Side-chain swaps in a nanobody against a bacterial DUF1844 protein

The target, a bacterial DUF1844 domain-containing protein: MEEKERREELPPVNFSMFVLSLNTSALVHLGELPDPHTQEKKKNLPLAKQTIDILDMLKEKTRGNLTREEEKLLDSILYELRMIFLRVSGQ

The starting nanobody: QVQLQESGGGLVQPGGSLRLSCAASGFTDSYYFLSWVRQAPGEGREWVSSIQLFYGLTYYADSVKGRFTIARDNVKNTLYLLMDSLKSDDTAVYYCARELLFGLKFTYDYWGQGTQVTVSS

The site centres on the target helix carrying M17, L20, S21 and T24, with the E9 to P12 stretch before it, the L33 to P36 loop after it, and helical residues L73 to E80 alongside. Numbering is sequential along each chain and follows no antibody scheme.

All structures and outcomes here come from computational prediction, and none is measured. Each mutant is compared with the parent sequence, meaning the best design so far.

What does Y110F, which removes a hydroxyl from CDR3, do? Predicted binding is essentially unchanged. Neither ring makes a lasting contact with the target, so there is probably little to gain or lose. Y110 stays.

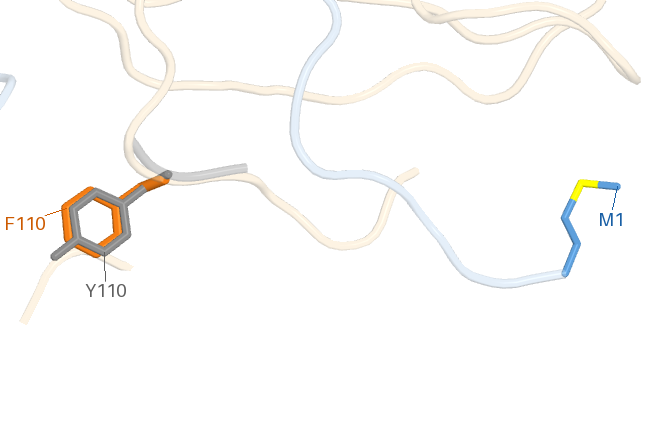
Y110F with target M1, showing the old side chain in gray, the new one in orange and the target in blue. Each close-up shows one of several predicted models, with close polar atoms joined by dashes; some don't hold up in repeat predictions, and the text doesn't count them.

How does T107P in CDR3 fare? It is predicted to impair binding severely. Threonine only grazes target R7 and P36, yet with proline the binder has no reliable placement. Proline restricts the backbone and removes its NH, which may distort the loop. The swap is dropped.

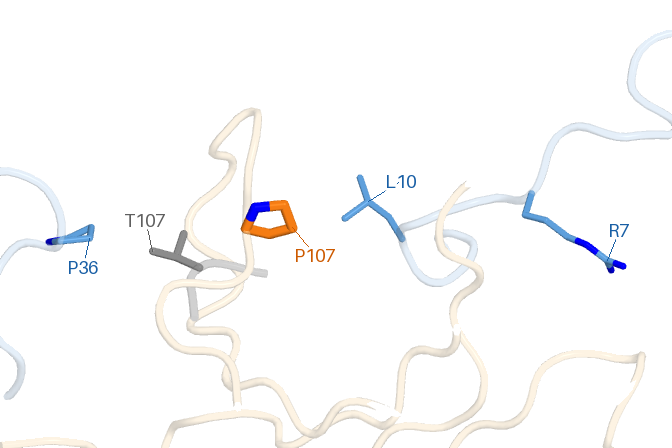
T107P with target R7, L10 and P36.

What follows from L101H in CDR3? The mutant performs about the same in silico. Leucine lies against target P11, M17, L20 and S21, and its backbone hydrogen bonds to T24. Histidine keeps only M17 and S21 as the binder shifts. New contacts, such as binder L100 with target P36, may compensate. L101 remains.

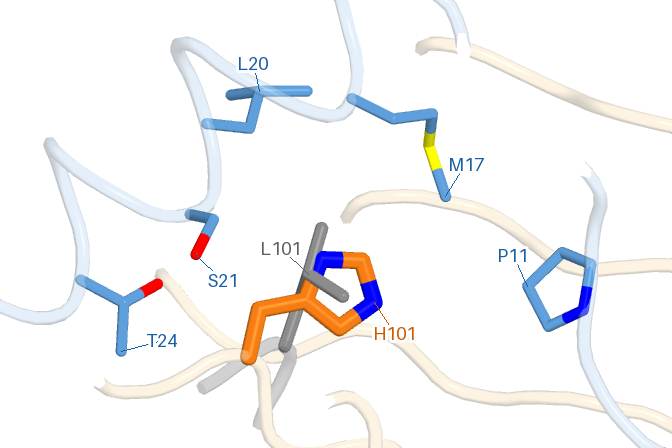
L101H with target P11, M17, L20, S21 and T24.

What is the effect of Q52Y in CDR2? Predicted binding is stronger. Tyrosine keeps glutamine's contact with target L20 and adds a hydrogen bond to N23, while binder L100 gains target P36. A ring tipped with a hydroxyl plausibly suits this pairing of nonpolar and polar neighbours. Q52Y enters the parent sequence.

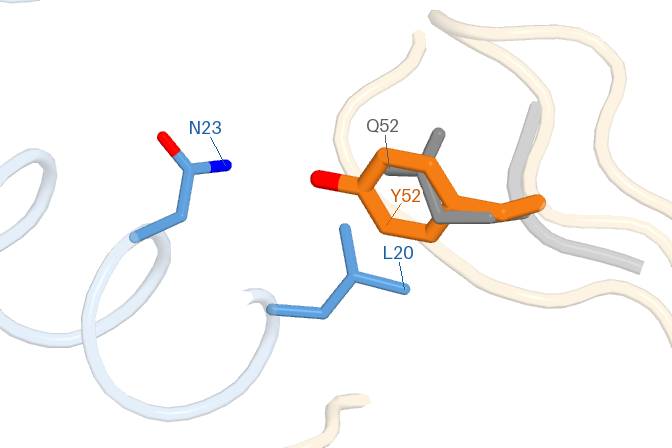
Q52Y with target L20 and N23.

How does F106L in CDR3 compare? It is expected to bind about equally well. Leucine preserves the backbone hydrogen bond with target E9 and the packing against E9 and P11, but loses M17. Binder Y52 also loses its bond to target N23. The contacts do not explain why these losses are tolerated. F106 stays.

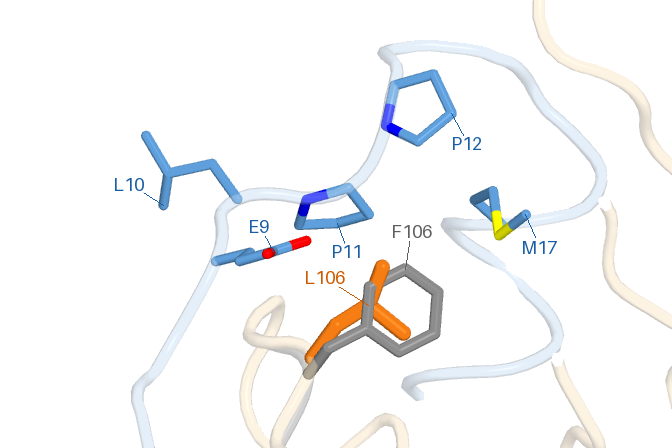
F106L with target E9, L10, P11, P12 and M17.

And F106N at the same position? This mutant underperforms in silico and is set aside. Asparagine touches target L10 in place of E9, P11 and M17, the backbone bond to E9 disappears, and the binder moves. Since leucine kept that bond, a nonpolar side chain may help hold the two backbones together.

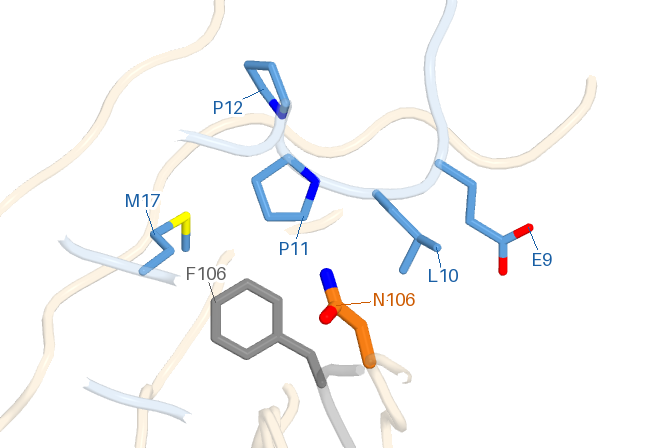
F106N with target E9, L10, P11, P12 and M17.

What happens with T107Y in CDR3? It is predicted to improve binding. Where threonine merely brushes target R7 and E8, tyrosine rests against K4, R6, P36 and H37. The larger ring appears to bridge the target's N-terminal region and its loop. A salt bridge also forms between binder E99 and target R7. T107Y is carried forward.

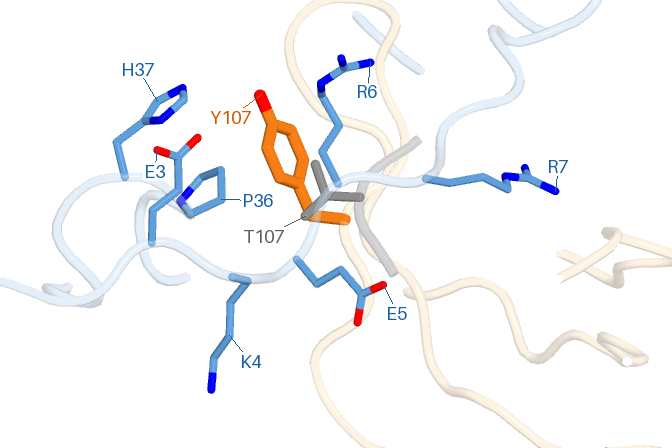
T107Y with target E3, K4, E5, R6, R7, P36 and H37.

What does L101R do in CDR3? Predicted binding is far weaker. Arginine hydrogen bonds to the backbone of target P12 but gives up L20, and the binder shifts, breaking the salt bridge from its R45 to target E5. Given that histidine was tolerated, the likely difficulty is a long, charged side chain on a largely nonpolar patch. Leucine is retained.

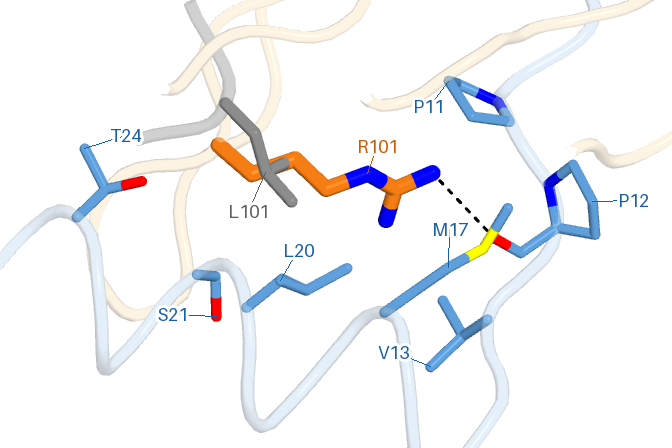
L101R with target P11, P12, V13, M17, L20, S21 and T24.

What about F54R in CDR2? The mutant outperforms the parent sequence in silico and replaces it. Phenylalanine simply leans on target E80, whereas arginine forms a salt bridge with it, and binder Y55 adds a hydrogen bond to the same glutamate. Giving this acid polar partners seems to outweigh the lost bond between binder Y52 and target N23.

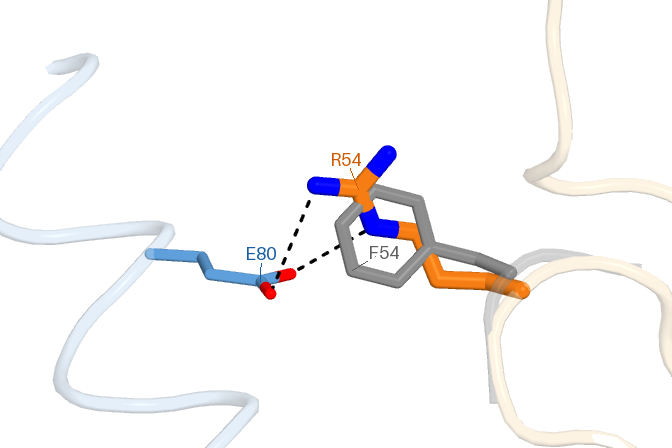
F54R with target E80.

How does the binder respond to L100P in CDR3? It is expected to be a much weaker binder. Leucine sits against target T24 and P36, while proline scarcely reaches T24 and the binder changes position. Lost packing and a constrained backbone may both contribute. L100 stays.

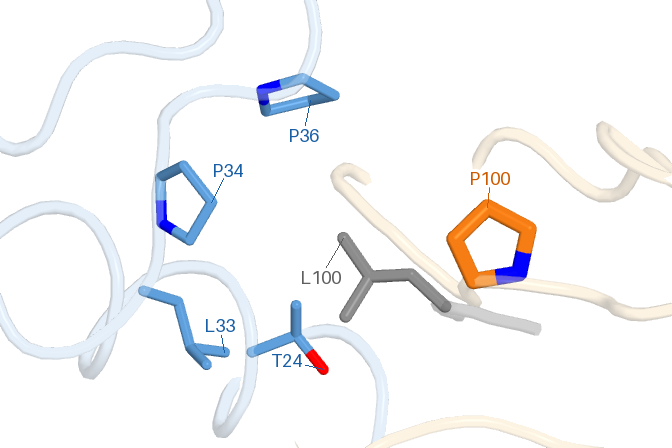
L100P with target T24, L33, P34 and P36.

What comes of pairing F102I with K105Y in CDR3? Predicted binding stays about level, and neither swap is kept. Isoleucine covers the same target residues as phenylalanine: T24, S25, V28 and P36. Tyrosine keeps lysine's contact with target R6 and adds L10, but binder L104 lets go of target F18 and S21. Gains and losses may cancel.

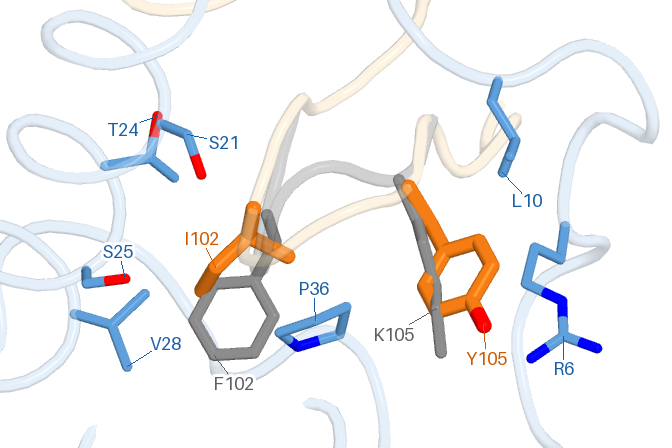
F102I and K105Y with target R6, L10, S21, T24, S25, V28 and P36.

How do L101Y and L104T in CDR3 fare together? They are predicted to impair binding and are discarded. Y101 preserves leucine's contacts, whereas T104 loses the packing against target F18 and S21 and the backbone bond to S21. That loss could matter, but so could the extra bulk at 101, and this mutant cannot separate them.

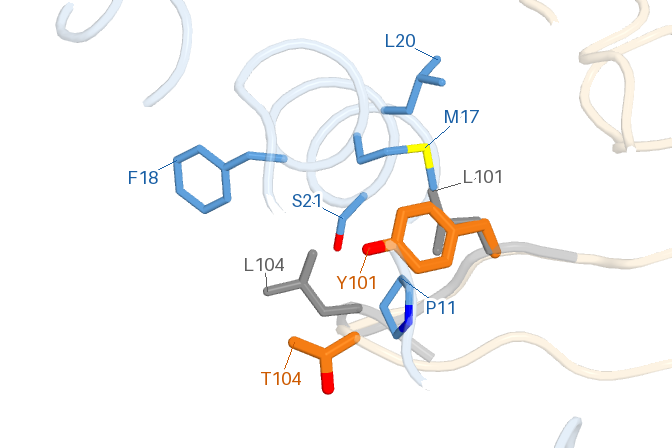
L101Y and L104T with target P11, M17, F18, L20 and S21.

What results from Y55I in CDR2 with Y107S in CDR3? The mutant underperforms by a wide margin in silico. Y55 spans target L20, L73, S76, I77 and E80, hydrogen bonding to the last, while isoleucine hardly meets L73. Serine likewise gives up Y107's packing against target R6, P36 and H37. Two patches thin out at once, so neither swap can be blamed alone. Both tyrosines stay.

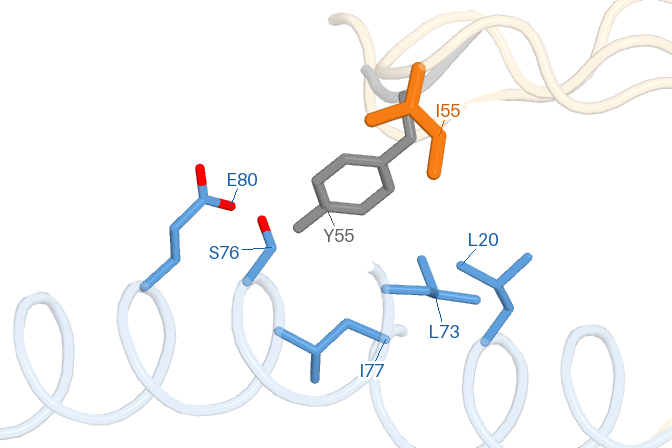
Y55I with target L20, L73, S76, I77 and E80.

What is the effect of Y107H plus D109R in CDR3? Predicted binding is weaker, and the pair is dropped. Histidine keeps target P36 but loses R6 and H37. Position 109 remains peripheral, though arginine brings positive charge near target K4 and R6 as well as the acidic E3. Either the smaller ring or the reversed charge could be responsible.

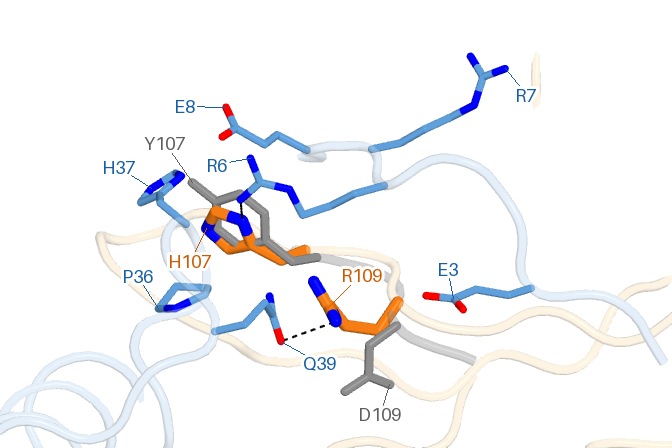
Y107H and D109R with target E3, R6, R7, E8, P36, H37 and Q39.

What happens when E99A accompanies L104I in CDR3? The mutant is expected to be a stronger binder and becomes the parent sequence. Local contacts do not explain this: alanine forfeits the salt bridge to target R7, and isoleucine leaves target F18 and S21, only skimming E9 and P11. The binder resettles, however, with its framework V37 meeting target E8 and its R45 switching its salt bridge from target E5 to E8. This rearrangement may supply the gain, which cannot be assigned to either swap alone.

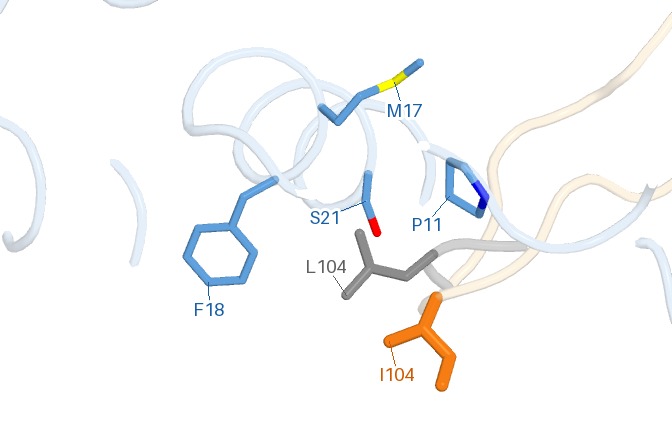
L104I with target P11, M17, F18 and S21.

How does D29S in CDR1 compare? It is predicted to leave binding much as it is. Aspartate makes only glancing contact with target E32 and L33, and serine with L33, suggesting that this edge position contributes little. D29 remains.

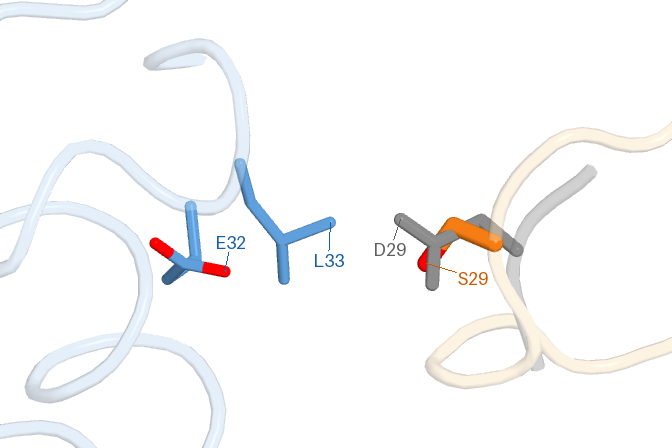
D29S with target E32 and L33.

What does F106L do in the present parent sequence? Here it underperforms in silico, so F106 is kept. Leucine again holds target E9 and P11 and loses M17, but now binder V37 and R45 also lose target E8. The resettled interface may depend more on the phenylalanine ring, which would explain why a previously neutral swap now carries a cost.

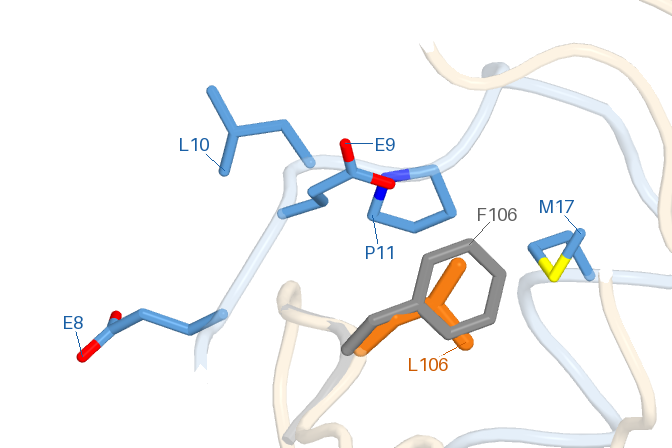
F106L with target E8, E9, L10, P11 and M17.

The best design overall carries Q52Y, F54R, E99A, L104I and T107Y, and its predicted binding is far stronger than that of the start.

Its sequence: QVQLQESGGGLVQPGGSLRLSCAASGFTDSYYFLSWVRQAPGEGREWVSSIYLRYGLTYYADSVKGRFTIARDNVKNTLYLLMDSLKSDDTAVYYCARALLFGIKFYYDYWGQGTQVTVSS

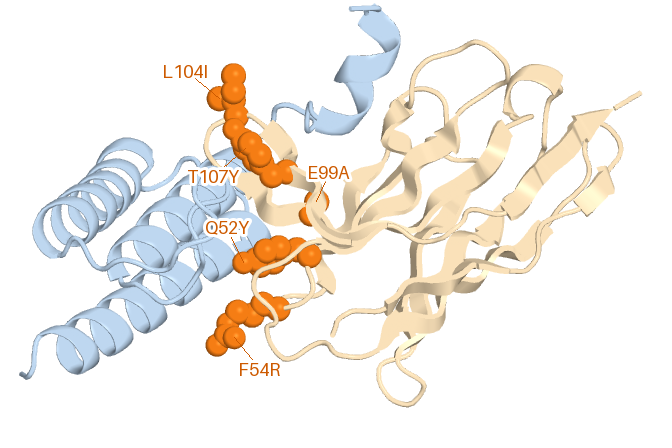
The whole final complex, with the target in pale blue, the binder in pale orange and the side chains that differ from the start as orange spheres.

Against this target, the predictions favor nonpolar CDR3 side chains over the central helix and its flanking loops. Binder L100 covers target T24 and P36, binder L101 covers target P11, M17, L20 and S21, and binder F102 covers target V28 and P36, where isoleucine makes similar contacts. At binder position 106 they favor phenylalanine, which reaches target M17 while its backbone pairs with E9.

Around this core, they favor tyrosines and complementary charges: binder Y52 on target L20, binder Y55 along target L73, S76 and E80, and binder Y107 against target P36 and H37. Binder R54 pairs with target E80, while binder E46, R45 and K105 pair with target R7, E8 and E9 respectively in the final model. Binder A99 and I104 are supported only as a combination.

The predictions argue against proline at binder positions 100 and 107, arginine at 101, asparagine at 106 (or leucine, in the final design), and shrinking the tyrosines at 55 and 107 together. Added positive charge is favored where it meets an acid and disfavored on the nonpolar centre of the site.